# Substitutions in a minibinder against a DUF3024 domain-containing protein

The target was a DUF3024 domain-containing protein from Gammaproteobacteria.

Target sequence: MSFEGFMAISEFEVFKVEKAAKQFCLNKNNPFPPEQLYIDYRMEDQTLYFLEVRPKWDDPTLKTEFPVAKFIYIKKDKVWKLYWPRQNSKWQQYAPDGINQHLEPLFKIVSEDLKGCFWG

Starting binder sequence: MKSISERIAENKELIEELQERVKHSDKFGRIIDESKEILEELEKNPGSDSEKVRKALDFIWFLLMYILRKLEKQ

The two are predicted to dock like this:
Amino acid sequence: MSFEGFMAISEFEVFKVEKAAKQFCLNKNNPFPPEQLYIDYRMEDQTLYFLEVRPKWDDPTLKTEFPVAKFIYIKKDKVWKLYWPRQNSKWQQYAPDGINQHLEPLFKIVSEDLKGCFWG
Amino acid sequence: MKSISERIAENKELIEELQERVKHSDKFGRIIDESKEILEELEKNPGSDSEKVRKALDFIWFLLMYILRKLEKQ
Repeated sequence: MSFEGFMAISEFEVFKVEKAAKQFCLNKNNPFPPEQLYIDYRMEDQTLYFLEVRPKWDDPTLKTEFPVAKFIYIKKDKVWKLYWPRQNSKWQQYAPDGINQHLEPLFKIVSEDLKGCFWG
Repeated sequence: MKSISERIAENKELIEELQERVKHSDKFGRIIDESKEILEELEKNPGSDSEKVRKALDFIWFLLMYILRKLEKQ
């Protein structure tokens, strides 16, 4: 089934993004038991999200998701823009080096987190 | 060896030590606030399932120690 008119990023490019995102989630040093906290991703159109997932302490079938990072692809400029979450779910563009043609340098910014924007 | 009530008190004490040191981090602040809410819930209603309570206390302690370790590295 083909998707109508909103293919801002090709399915091949989405595959590459998801592969890189899966690798990031696997490689992220997670000191917590996965059944209590884990890192996941979600890809929606031109936007990649990294999320922390926390099962509820008294009912593991209930989960909350906390935003970690957002990457928006800008087709016009062929770049990704990195955002970090502020209070009340507001997103702020990461500065000064939060724009890149490639995700790998942006993923490195998120993992190193020099300003405490993503992991605290 | 420690009772549930003693472990709650230990977690609350560590939270008090960490709260001022994490004011710059919205994420650590949320973790601290959620941990406080859980501890208060356990104090009011310790529940009948001590295994779930103990696991919750263990996880809160682990989160707080994670925060402490991050603060000490920098």

All structures and binding changes were computed predictions, not laboratory measurements.

## Step 1: I38M/F59T

I38M/F59T was predicted to weaken binding relative to the start, which remained the working design. Binder I38 had rested against target W57, and binder F59 against target F32, Q36 and L37, but the variant could not be placed reliably. Trading an aromatic ring for a small polar threonine may have uncovered that largely hydrophobic patch, although I38M could also have contributed.

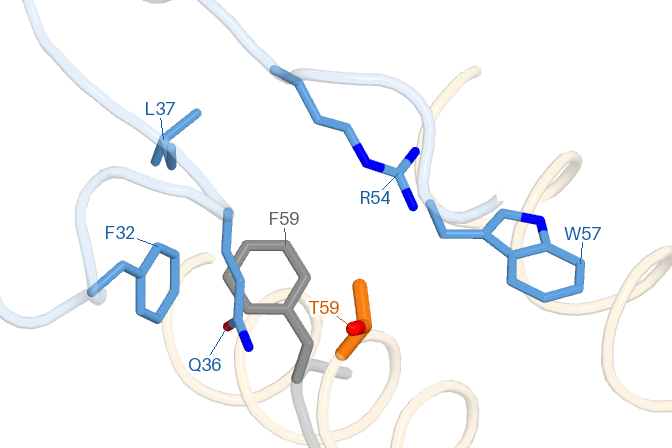
F59T beside target F32, Q36 and L37, with the old side chain gray, the new one orange and target residues blue. Here and below, any dashes link polar atoms that lie close in one sampled model; only those that persist from model to model count as bonds in the text.

## Step 2: R30M/F59Y

This pair strengthened predicted binding and was carried forward. On binder helix 2, R30 had only grazed target F66 and P67, whereas the nonpolar methionine settled against F66. On helix 3, Y59 kept an aromatic ring, now against target W57, and added a hydrogen bond to target R54. The binder shifted, bringing its F62 onto target Q36 and L37. Either substitution could have supplied the gain.

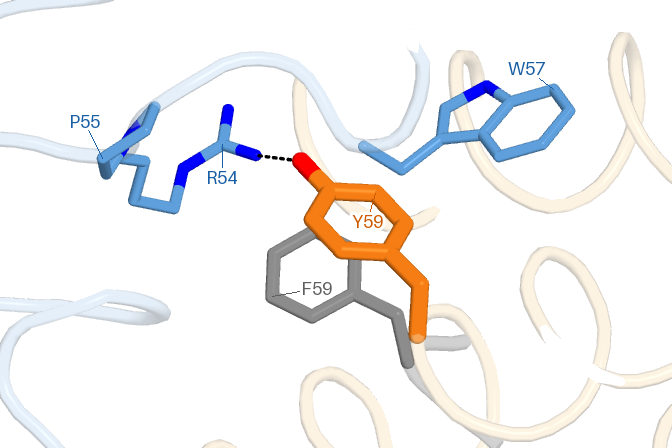
F59Y near target R54, P55 and W57, with the old binder overlaid on the new pose.

## Step 3: K27M/K55L

Predicted binding weakened sharply with K27M/K55L, and the pair was dropped. Binder K27 had formed a salt bridge with target E52 and touched target F66, while binder K55 only brushed target W57. No dependable pose remained. Methionine cannot replace lysine's charge, making the salt bridge the likelier cause.

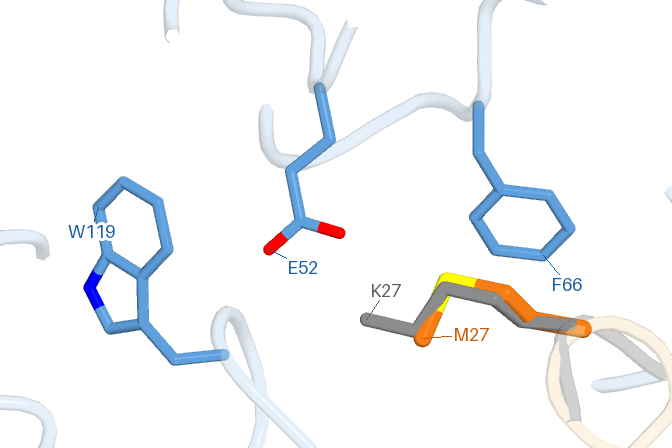
K27M overlaid on the earlier pose, near target E52, F66 and W119.

## Step 4: K27P

K27P was predicted to weaken binding greatly and was discarded. Changing this position alone left the binder without a convincing placement. Proline offers neither a charge for target E52 nor the reach to meet target F66, and it may also have distorted helix 2.

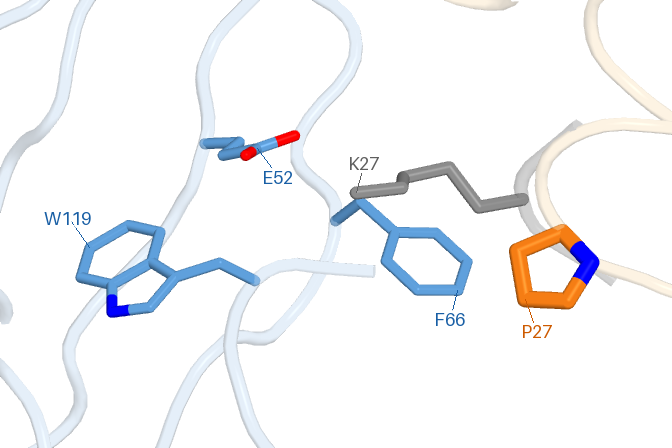
K27P overlaid on the earlier pose, beside target E52, F66 and W119.

## Step 5: K70R

K70R was predicted to strengthen binding greatly and joined the working design. Near the end of helix 3, lysine had scarcely reached target W119. Arginine lay against it, hydrogen-bonded to its backbone and formed a salt bridge with target E52, probably because the broad guanidinium group can serve several partners at once. The pose also moved, giving binder D26 contact with target W84 and a salt bridge with target R86.

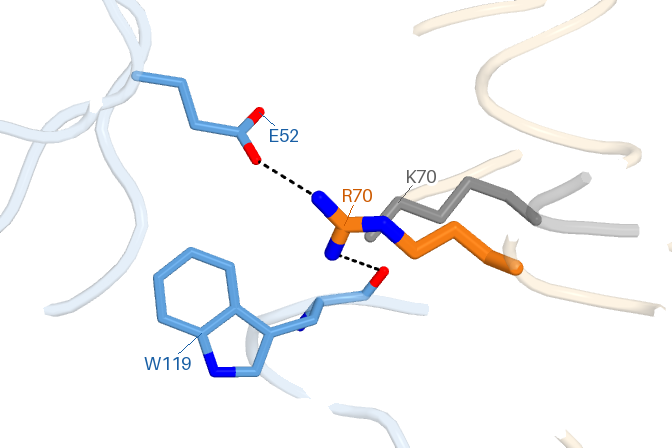
K70R with target E52 and W119.

## Step 6: K27P

On the updated working design, K27P again made predicted binding much weaker and was rejected. Binder K27 had paired with target E52 and leaned on target W119 and G120, and without it the pose became uncertain. The bridge from binder R70 to the same glutamate apparently could not compensate.

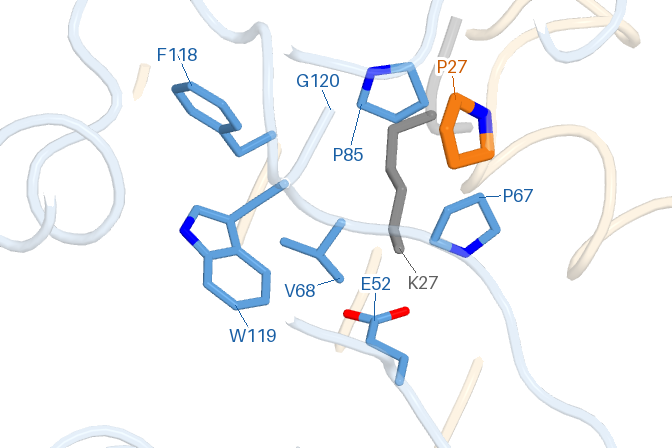
K27P among target residues including E52, W119 and G120.

## Step 7: K27P/E41V

K27P/E41V brought a large loss of predicted binding and was not kept. It replaced both the lysine paired with target E52 and binder E41, which lay against target W57, and no reliable complex emerged. Proline alone had already had this effect, so little could be learned about valine.

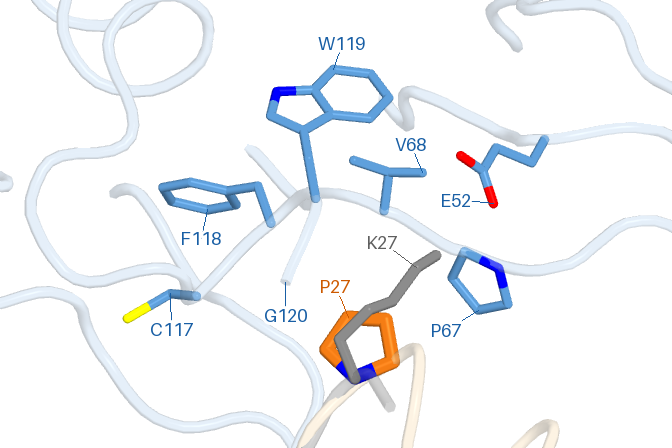
K27P superimposed on the earlier pose, near target E52, W119 and G120.

## Step 8: R69N

R69N was predicted to weaken binding substantially, so arginine stayed. Both side chains touched target F32 from helix 3, leaving no clear local explanation. Farther away, binder D26 lost its contacts with target W84 and R86, including the salt bridge, while gaining a hydrogen bond to the backbone of target N88. A larger side chain at position 69 may have helped keep the binder seated.

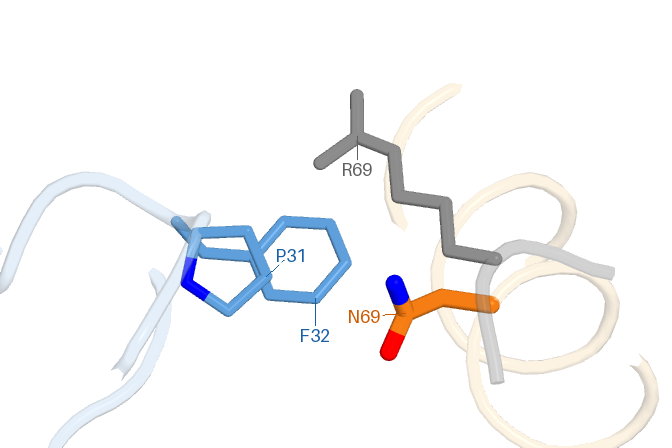
R69N next to target P31 and F32.

## Step 9: K27Y/E34R

Modelled binding became far weaker with K27Y/E34R, which was set aside. The binder had made salt bridges from K27 to target E52 and from E34 to target R54, but the variant had no trustworthy pose. Tyrosine removed one charge and arginine reversed the other, plausibly spoiling the electrostatic match, though their effects were not separated.

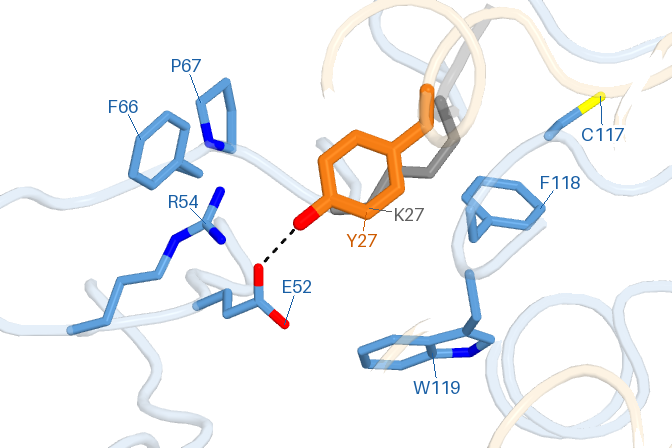
K27Y near target E52, R54, F66 and W119.

## Step 10: L63Y

L63Y was predicted to weaken binding severely, and leucine was retained. Both residues contacted target R54 from helix 3, but the pose shifted with tyrosine. Binder K27 gained a hydrogen bond to the backbone of target W119, while binder D26 parted from target W84 and R86. The bulkier ring may not have fitted the earlier arrangement.

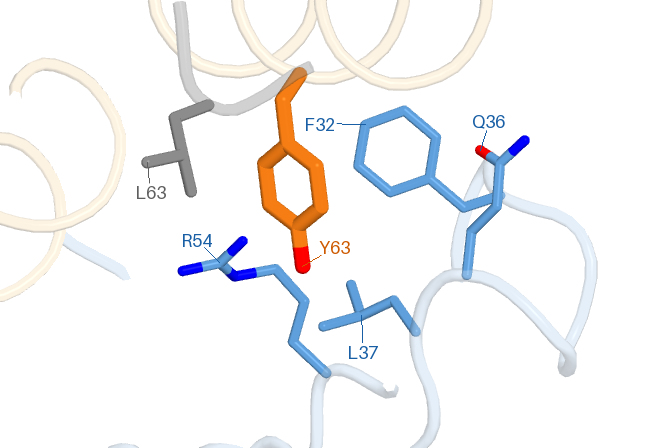
L63Y with target F32, Q36, L37 and R54.

## Step 11: K27R

K27R left predicted binding about the same and was not adopted. Arginine preserved the salt bridge to target E52 and the contacts with target W119 and G120, supporting a need for positive charge here. However, it sat near the like-charged target R54, and binder R70 lost its own bridge to the glutamate, perhaps cancelling any benefit.

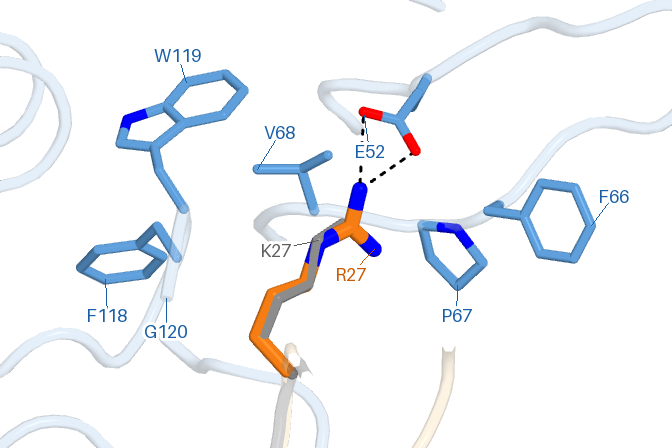
K27R near target E52, W119 and G120.

## Step 12: G29N/R69Y

Predicted binding hardly changed with G29N/R69Y, so the working design stood. Binder G29 had made a backbone hydrogen bond to target Q87, which asparagine only skimmed. Binder Y69 lay against target P31 and F32 and hydrogen-bonded to target N29. Gains on helix 3 may have balanced losses on helix 2.

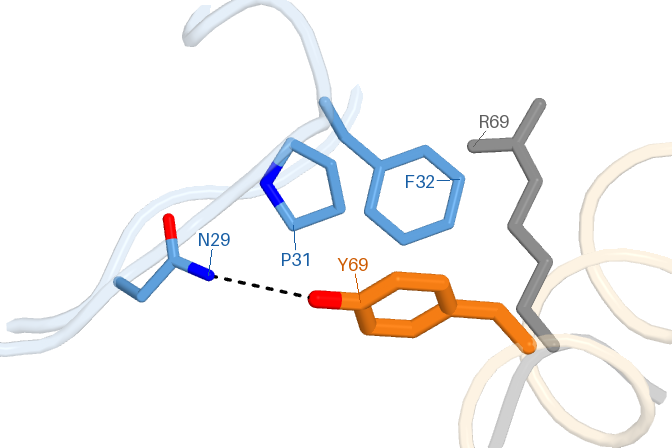
R69Y beside target N29, P31 and F32.

## Step 13: Y66I

Y66I was predicted to strengthen binding and was carried forward. On helix 3, tyrosine had touched target F32, L37 and E52, hydrogen-bonding to the last. Isoleucine kept only the hydrophobic partners, so the contacts alone did not explain the gain. A compact nonpolar side chain may have suited that patch while leaving the glutamate to binder K27 and R70.

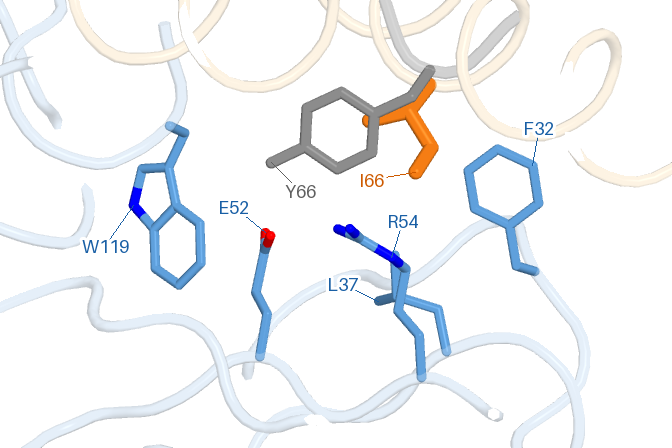
Y66I near target F32, L37 and E52.

## Step 14: K27P/K55M

K27P/K55M weakened predicted binding markedly and was discarded. Binder K55 had no consistent partner, whereas binder K27 still engaged target E52, W119 and G120. As with the earlier proline variants, the complex could not be modelled confidently, which pointed to position 27.

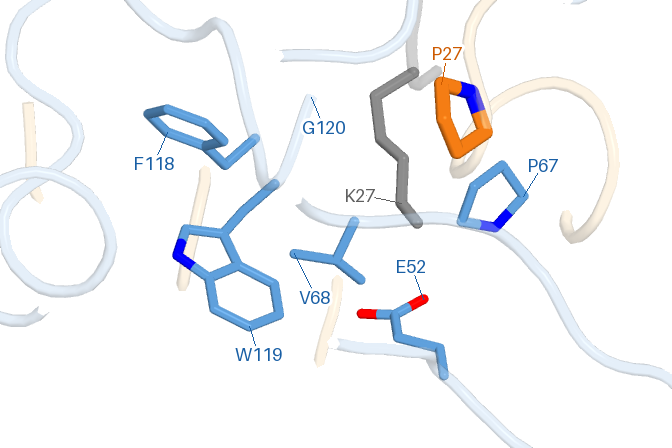
K27P with target E52, W119 and G120 nearby.

## Step 15: R70V

R70V was predicted to weaken binding and was rejected. Valine made only glancing contact with target W119 and G120, giving up arginine's salt bridge to target E52 and its hydrogen bond to the W119 backbone. Since lysine had also fared worse than arginine, reach and hydrogen-bond geometry probably mattered alongside charge.

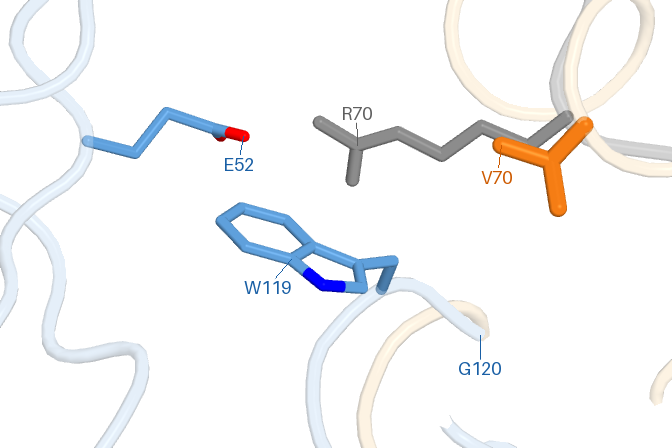
R70V beside target E52, W119 and G120.

## Step 16: K55M/R69Y

This pair had no appreciable effect on predicted binding and was not taken up. Binder M55 reached target D58 and P60, where lysine had made no lasting contact. Binder Y69 kept arginine's contact with target P31 but not with F32. The new packing either added little or was offset.

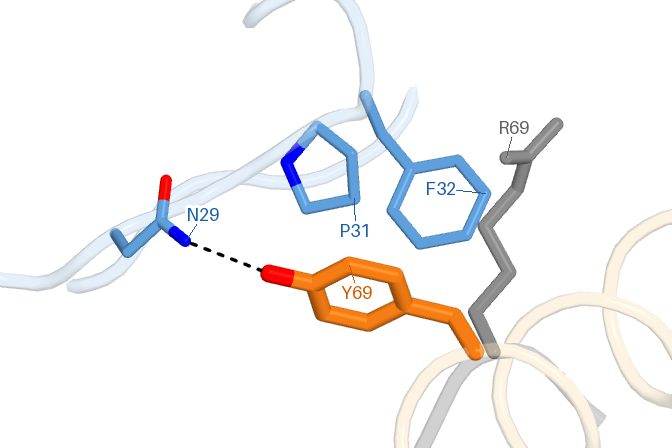
R69Y with target N29, P31 and F32.

## Step 17: E37S

With E37S, predicted binding was essentially unchanged, and glutamate stayed. Neither side chain at this helix 2 position engaged the target consistently, and a new contact between binder M30 and target P85 brought no evident benefit.

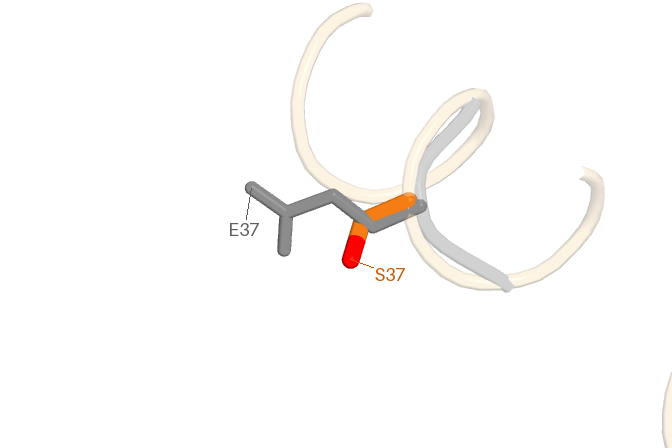
E37S, with no target residue close enough to draw.

## Step 18: E10D

E10D was predicted to leave binding much as it was and was not kept. It shortened an acidic side chain on binder helix 1, and neither version made regular contact with the target, which probably explained the indifference.

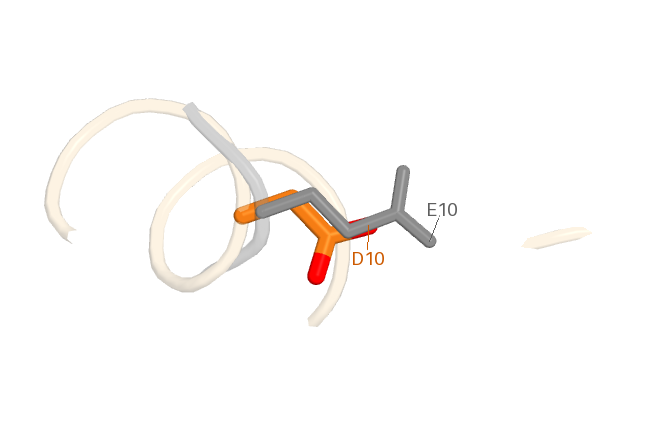
E10D, with no target residue within drawing range.

## What the predictions favored

The best design carried R30M/F59Y/Y66I/K70R. It had a confidently modelled interface and was predicted to bind far more strongly than the start.

Final binder sequence: MKSISERIAENKELIEELQERVKHSDKFGMIIDESKEILEELEKNPGSDSEKVRKALDYIWFLLMIILRRLEKQ

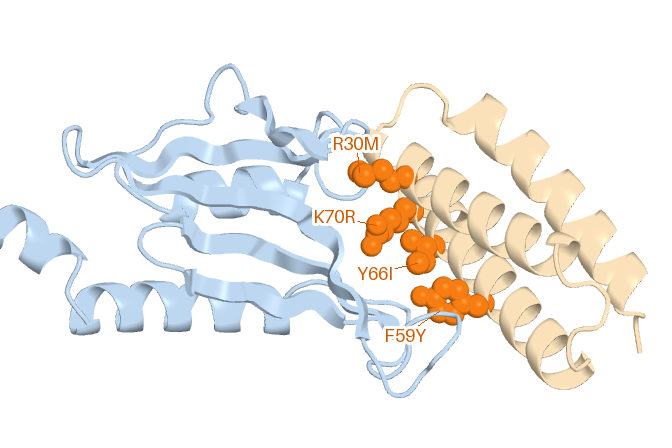
The final complex, with the target pale blue, the binder pale orange and the substituted side chains as orange spheres.

The predictions favored long, positive binder side chains around target E52 and W119: lysine or arginine at 27, and arginine at 70. Acidic binder residues D26 and E34 complemented target R86 and R54, though neither was substituted alone.

Along helix 3, the preferred binder placed F62 and a compact, nonpolar I66 against target F32 and L37, with leucine at 63. Position 69 appeared to need a large side chain, either arginine or, in the pairs tested, tyrosine. Methionine at 30 and tyrosine at 59 were favored together, the tyrosine offering a ring to target W57 and a hydrogen bond to target R54.

The single substitutions to avoid were proline at 27, tyrosine at 63, asparagine at 69 and valine at 70. The predictions also disfavored pairs that removed the charge at 27, reversed it at 34 or took away the aromatic ring at 59.